Interviewer: What is the target?

Designer: A protein, or possibly one domain of it, encoded on chromosome L of Candida glabrata (Nakaseomyces) strain CBS138. The site spans helices, strands and loops, mixing hydrophobic and polar side chains. Every structure and binding outcome here is computed, not measured.

Interviewer: The target sequence is: MEYKDLLRVSDFIGSTLFIEIDDDRSLQGILVAVDCQMNLLLDHVHEHTKSIGSRTLGLVSVPQYTIKNIKISQAKFNALVDFKKELQRNIV

The starting binder is this nanobody: QVQLVESGGGLVQAGGSLKVSCAASGRTFSIKLMAWFRQAPGKEREFVSGITRSGSTYYADSVKGRFTISRDNTKNTVSLQMDSLKPEDTAVYYCAAAGFKFGDYWFRSLFRYWGQGTQVTVSS

Predicted starting complex, target first:
Amino acid sequence: MEYKDLLRVSDFIGSTLFIEIDDDRSLQGILVAVDCQMNLLLDHVHEHTKSIGSRTLGLVSVPQYTIKNIKISQAKFNALVDFKKELQRNIV
Amino acid sequence: QVQLVESGGGLVQAGGSLKVSCAASGRTFSIKLMAWFRQAPGKEREFVSGITRSGSTYYADSVKGRFTISRDNTKNTVSLQMDSLKPEDTAVYYCAAAGFKFGDYWFRSLFRYWGQGTQVTVSS
Repeated sequence: MEYKDLLRVSDFIGSTLFIEIDDDRSLQGILVAVDCQMNLLLDHVHEHTKSIGSRTLGLVSVPQYTIKNIKISQAKFNALVDFKKELQRNIV
Repeated sequence: QVQLVESGGGLVQAGGSLKVSCAASGRTFSIKLMAWFRQAPGKEREFVSGITRSGSTYYADSVKGRFTISRDNTKNTVSLQMDSLKPEDTAVYYCAAAGFKFGDYWFRSLFRYWGQGTQVTVSS
């Protein structure tokens, strides 16, 4: 079993996420909270809209239904997998 | 909001085949991913196969080449055709659905909606 299968969306709190809303709009920000319906709260958000350009937003609530895809850097993902592996090995 | 119902489980001899199906109802427009997970006694629930709204398919290494996931959009049904079954495939098979993609990753907690499971038993 791969330890990536044990990840939870809340394990990504503190990570920079790249969120695709539609073909034209995306958000980049730091995940600070996830609720039980998978709505996200991001801080330090930058929004990019292909037709308009970029703008800086502060703290943004992102409803789950607006999200098409979430991306994260491979390096950060691998670090979280390694951290999760160490926690799992230390659980009695 | 979304309900998932599995069917088609049963007892089959090693080397045999079985098809399990999952019907989705409710607010199915919100579903971006559908997947099969399985849980054998004493083991953690593990990813088996998944399909995106666009039709891309994914398989765990342990089932690749033996299992085929497919979707019938007219019935909101996802099926898993399981061929060349082995005793280690014995498990409860769960249908799951998620409201958004997270890269190409299929970790369990991404899936908000779950069926009750259907038992698949492969005898040697």

How do they meet?

Designer: Mainly through the binder's CDR3 loop, which holds every position we discuss changing and lies against target residues including Phe12, Met38 and Ile70. Numbering is sequential along each chain, not an antibody scheme. Each round is compared with the parent sequence, the best design so far.

Interviewer: The binder's Arg112 rests against target Gln37. Does arginine 112 to aspartate increase binding, decrease it or leave it unchanged?

Designer: Predicted binding decreases sharply, and no reliable pose emerges. Introducing a negative charge may be the trouble, though the contacts cannot confirm that.

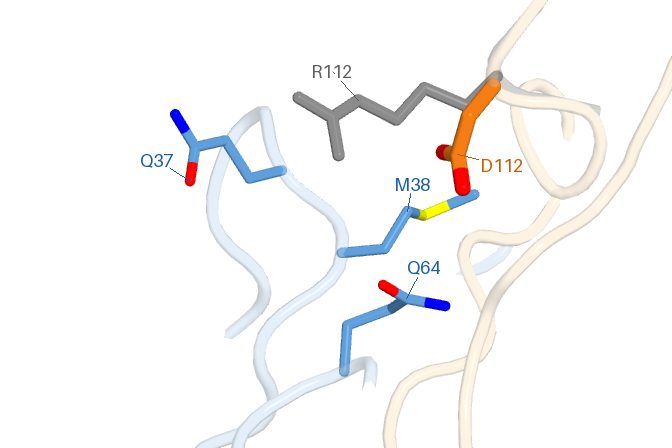
Arginine 112 to aspartate, overlaid on the parent's pose, with the old side chain gray, the new one orange and target Gln37, Met38 and Gln64 blue. Each close-up shows one of several predicted models, with close polar atoms joined by dashes; the text follows the consensus of the predictions, so the two can differ.

Interviewer: Tyr105 hydrogen-bonds to target Gln74 and touches Phe77. How does tyrosine 105 to phenylalanine compare with the parent sequence?

Designer: It probably underperforms. The ring still meets Phe77, but the Gln74 bond goes with the hydroxyl, a loss that may matter when nothing compensates.

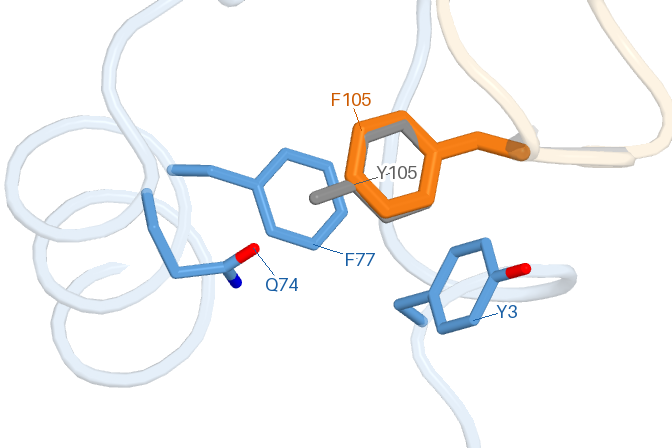
Tyrosine 105 to phenylalanine, with target Gln74 and Phe77.

Interviewer: Phe102 sits against target Phe12 and Ile70. Assume phenylalanine 102 to isoleucine. Does binding drop?

Designer: Yes, it's predicted to drop. Isoleucine reaches both partners, but the pose shifts and the binder's Lys101 loses its backbone bonds. The flat ring may help seat the loop.

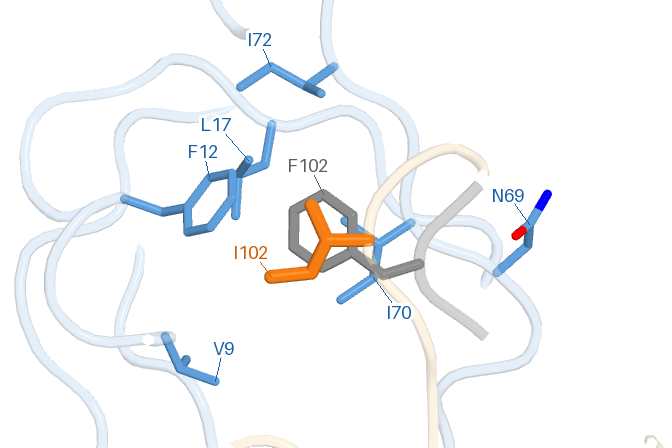
Phenylalanine 102 to isoleucine, with target Phe12 and Ile70.

Interviewer: Lys101 touches target Asn69 and forms backbone bonds with Lys68 and Ile70. Would lysine 101 to valine make a stronger or weaker binder?

Designer: Much weaker, by prediction. The Lys68 bond disappears, and the binder shifts, bringing its framework against target Met1 and Tyr3. Branching next to the backbone may distort this stretch.

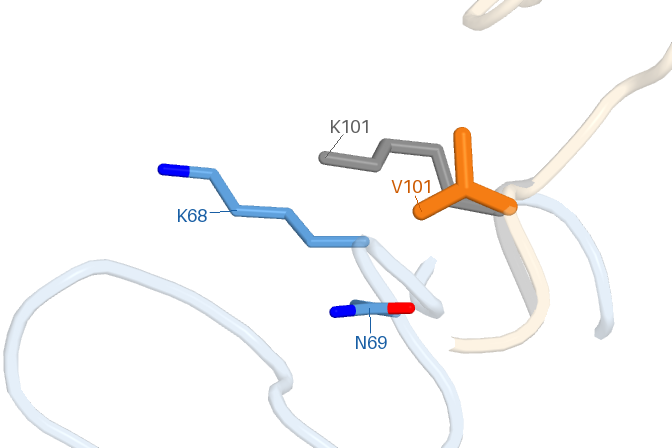
Lysine 101 to valine, with target Lys68 and Asn69.

Interviewer: Back to Phe102, against target Phe12 and Ile70. Could phenylalanine 102 to tyrosine boost binding?

Designer: No, it likely reduces binding greatly, and the model finds no trustworthy pose. This hydrophobic spot may have neither room nor a partner for a hydroxyl.

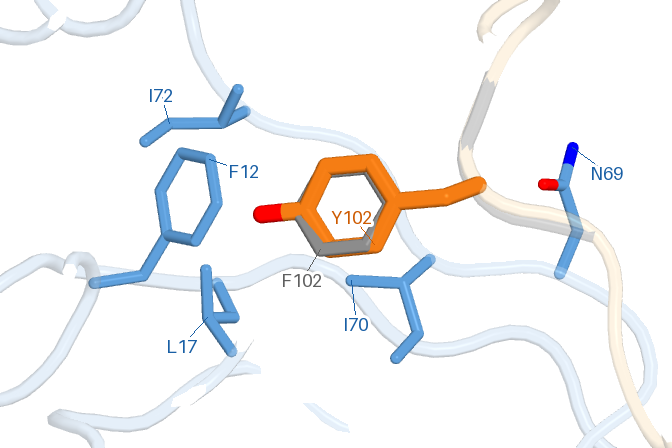
Phenylalanine 102 to tyrosine, with target Phe12, Leu17 and Ile70.

Interviewer: Ser109 hydrogen-bonds to the target backbone at Leu7 and Val9 and touches Arg8. Is serine 109 to glycine a gain-of-affinity substitution?

Designer: Yes, predicted affinity improves, and this becomes the parent sequence. Glycine makes just a backbone bond to Leu7, but the binder's Phe107 now reaches target Phe77, and its Arg108 reaches Asp5. Glycine's flexibility may let the loop settle closer.

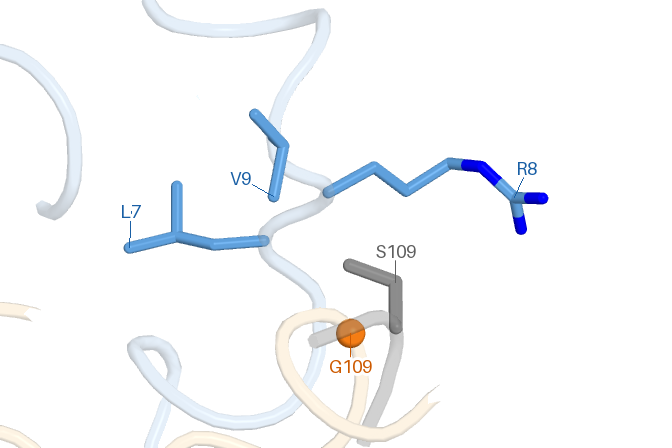
Serine 109 to glycine, with target Leu7, Arg8 and Val9.

Interviewer: Leu110 only grazes target Val9 and Met38. How would you classify leucine 110 to serine?

Designer: As a large predicted decrease. Serine also just brushes the target, yet the binder's Lys101 and Gly103 each lose a backbone bond, and Phe107 leaves target Phe77. Leucine may support the loop's shape.

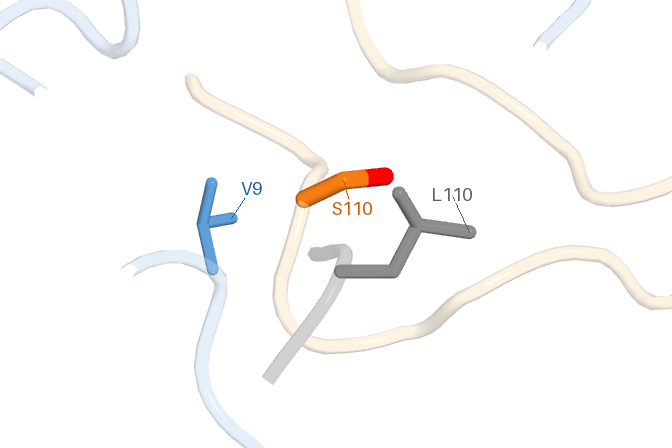
Leucine 110 to serine, with target Val9.

Interviewer: Phe107 lies against target Leu7, Phe12 and Phe77. How does phenylalanine 107 to tyrosine measure up?

Designer: It probably falls far short of the parent sequence. Tyrosine trades Phe77 for Lys4, and the binder's Arg108 loses a bond to the target backbone at Asp5. The hydroxyl seems ill-suited to these nonpolar surroundings.

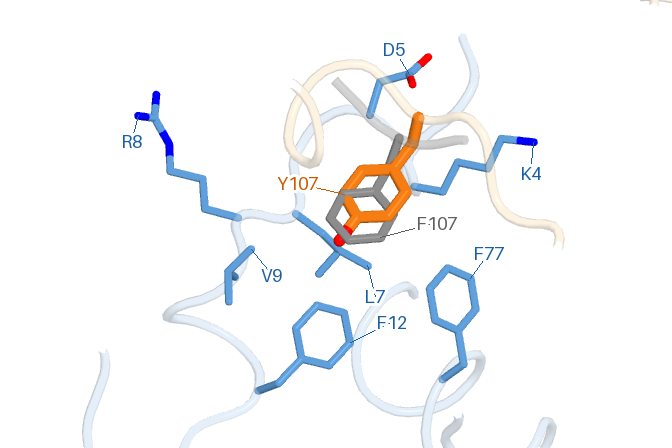
Phenylalanine 107 to tyrosine, with target Lys4, Leu7, Phe12 and Phe77.

Interviewer: Lys101 still contacts target Lys68, Asn69 and Ile70. Assume lysine 101 to isoleucine. Does binding fall?

Designer: Yes, it's predicted to fall. The Asn69 and Ile70 contacts survive, but the Lys68 bond goes. Like valine, isoleucine is branched near the backbone and uncharged, and either feature could be responsible.

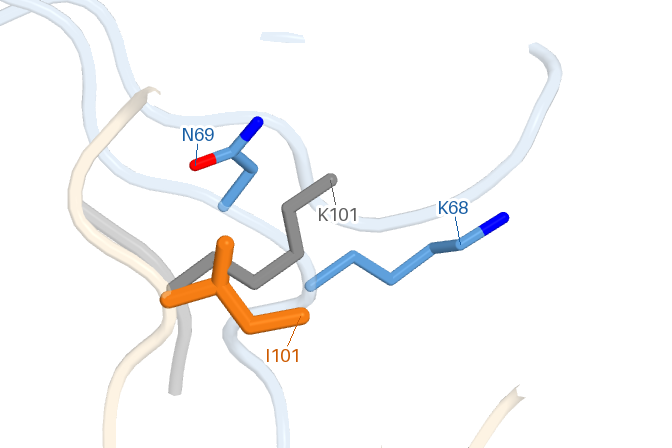
Lysine 101 to isoleucine, with target Lys68 and Asn69.

Interviewer: Phe100 touches target Met38, Gln64, Ile67 and Ile70. With phenylalanine 100 to leucine, is the binder stronger or weaker?

Designer: Stronger, in the prediction, so the substitution carries forward. Leucine keeps only Met38 and Ile70, while the binder's Ser30 gains a bond to target Gln64, and its Arg112 one to Cys36. A compact side chain may seat better. The Lys68 bond goes here too, so it appears dispensable.

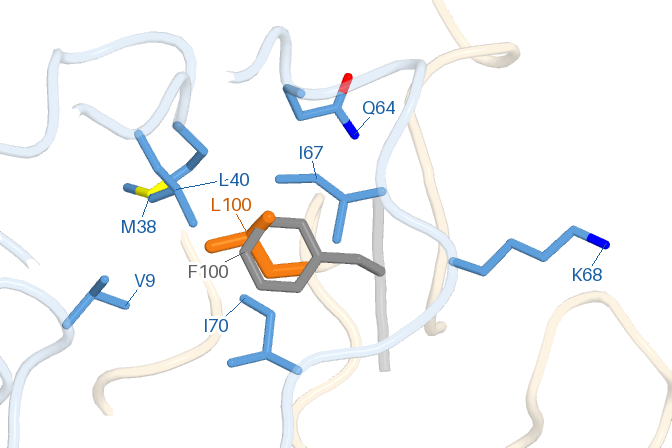
Phenylalanine 100 to leucine, with target Met38, Gln64, Ile67 and Ile70.

Interviewer: Gly99 makes a backbone hydrogen bond to target Gln64. Could glycine 99 to leucine boost binding?

Designer: Yes, a boost is predicted, and it joins the parent sequence. Leucine keeps that bond and nestles against Gln37, Met38 and Gln64, apparently filling unused space. The binder's Lys32 also gains a bond to the target backbone at Ile67.

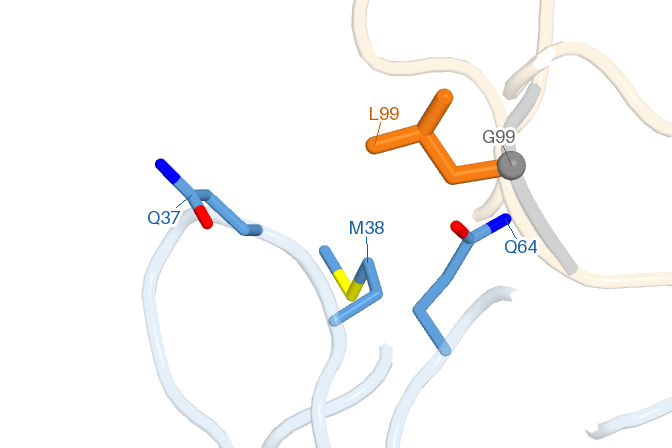
Glycine 99 to leucine, with target Gln37, Met38 and Gln64.

Interviewer: Arg112 now touches target Cys36 and bonds to its backbone. Does arginine 112 to histidine gain affinity?

Designer: No, predicted affinity is about unchanged, and arginine stays. Histidine makes no lasting target contact, which suggests aspartate's problem is its charge rather than a lost interaction.

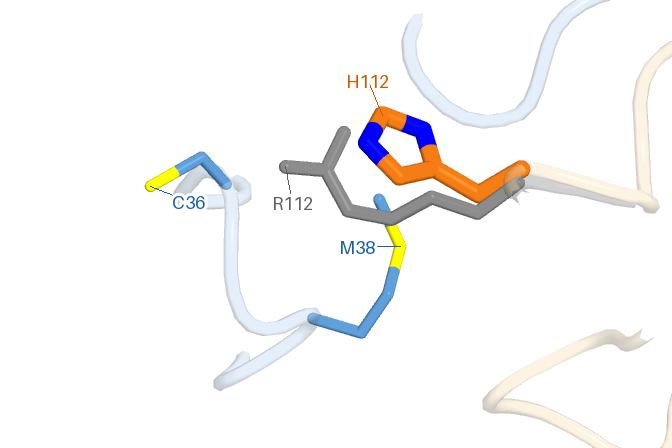
Arginine 112 to histidine, with target Cys36 and Met38.

Interviewer: Tyr105 still meets target Gln74 and Phe77. Classify tyrosine 105 to isoleucine.

Designer: Predicted binding is roughly unchanged, so tyrosine remains. Isoleucine keeps Phe77 and loses the Gln74 bond, as phenylalanine does, so that bond isn't essential. New hydrogen bonds may compensate here, from the binder's Lys101 to target Asn69 and from its Trp106 to Lys4.

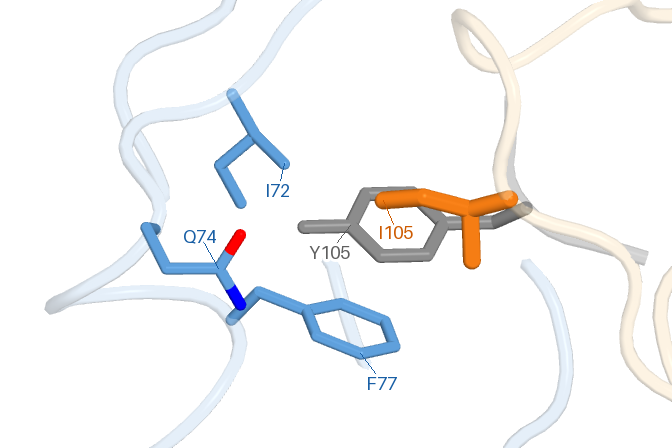
Tyrosine 105 to isoleucine, with target Gln74 and Phe77.

Interviewer: Leu100 rests on target Met38 and Ile70. How does leucine 100 to phenylalanine compare, with Leu99 now beside it?

Designer: It probably underperforms the parent sequence. The ring adds target Val9, Leu40 and Ile67, but the binder's Lys32, Leu99 and Arg112 each lose a contact. Its bulk may displace those neighbors.

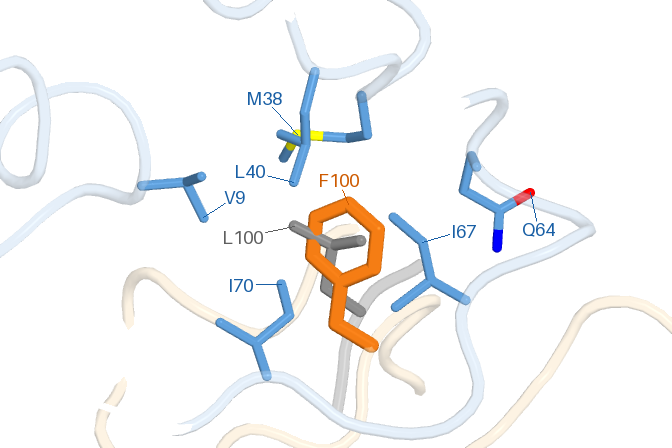
Leucine 100 to phenylalanine, with target Val9, Met38, Leu40, Ile67 and Ile70.

Interviewer: Phe107 currently touches target Lys4, Leu7, Phe12 and Phe77. Assume phenylalanine 107 to proline. Is a drop expected?

Designer: Yes, binding is predicted to drop. Proline meets only Asp5, presumably leaving the hydrophobic patch uncovered, and its constrained backbone may reshape the loop.

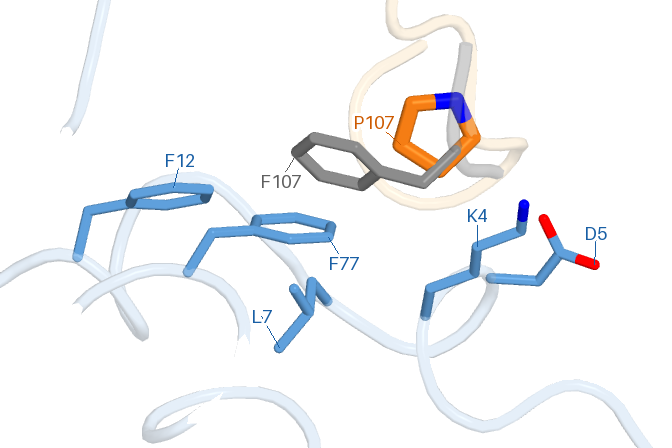
Phenylalanine 107 to proline, with target Asp5, Leu7, Phe12 and Phe77.

Interviewer: Leu100 again, on target Met38 and Ile70. Would leucine 100 to methionine be stronger or weaker?

Designer: Weaker, the model suggests. Methionine keeps both and adds Val9, but the binder's Leu99 stops packing against target Gln64. As with phenylalanine, longer reach seems to cost a neighbor its fit.

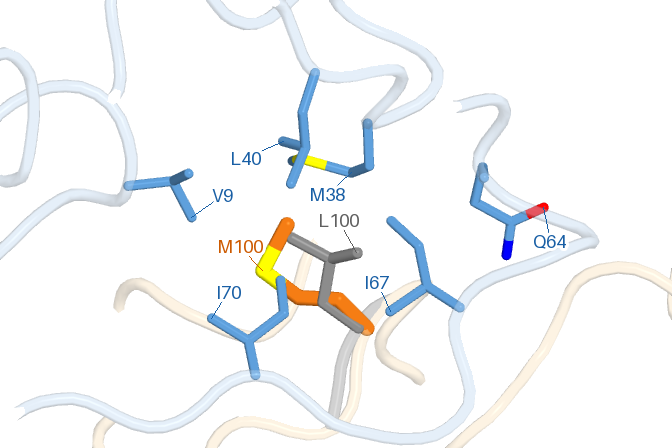
Leucine 100 to methionine, with target Val9, Met38 and Ile70.

Interviewer: Lys101 touches target Asn69 and bonds to the Ile70 backbone. Could lysine 101 to arginine boost binding?

Designer: No, predicted binding stays about level, and lysine is retained. Arginine makes the same contacts, consistent with this position suiting a long, positive side chain.

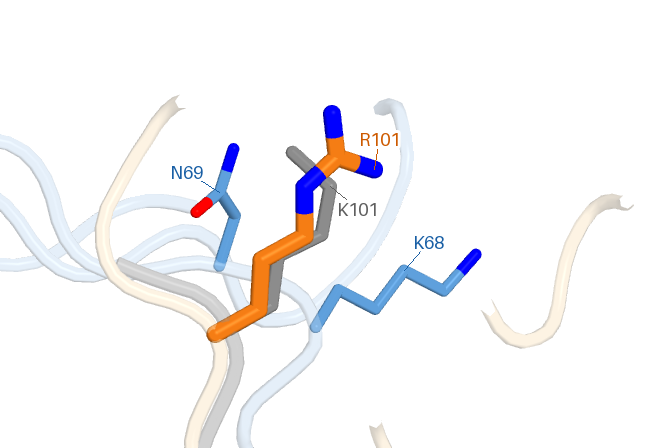
Lysine 101 to arginine, with target Lys68 and Asn69.

Interviewer: Which design is best overall?

Designer: The one combining serine 109 to glycine, phenylalanine 100 to leucine and glycine 99 to leucine. It is predicted to bind far better than the start, with a confidently modelled interface.

Its sequence is: QVQLVESGGGLVQAGGSLKVSCAASGRTFSIKLMAWFRQAPGKEREFVSGITRSGSTYYADSVKGRFTISRDNTKNTVSLQMDSLKPEDTAVYYCAAALLKFGDYWFRGLFRYWGQGTQVTVSS

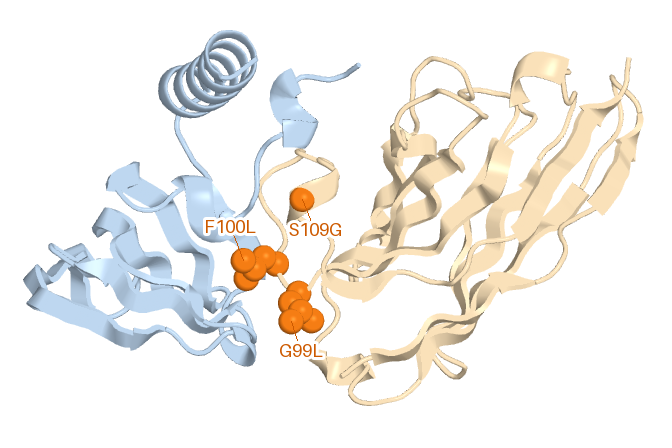
The final complex, with the target pale blue, the binder pale orange and the changed side chains as orange spheres.

Interviewer: What does this target want from a binder?

Designer: The predictions favor a CDR3 that combines hydrophobic packing with backbone pairing, in which the binder's Lys101 and Gly103 bond to target Ile70. They favor phenylalanine at 102 and 107, flanking target Phe12, and leucine at 99 and 100, against target Met38. Glycine at 109 and leucine at 110 seem to help position the loop. There is some latitude elsewhere: lysine or arginine at 101, tyrosine or isoleucine at 105, and arginine or histidine at 112.

They disfavor added hydroxyls or lost rings at 102 and 107, longer side chains at 100, valine or isoleucine at 101, phenylalanine at 105, serine at 110 and aspartate at 112. Extra contacts at one position are no gain if the rest of the loop loses its fit.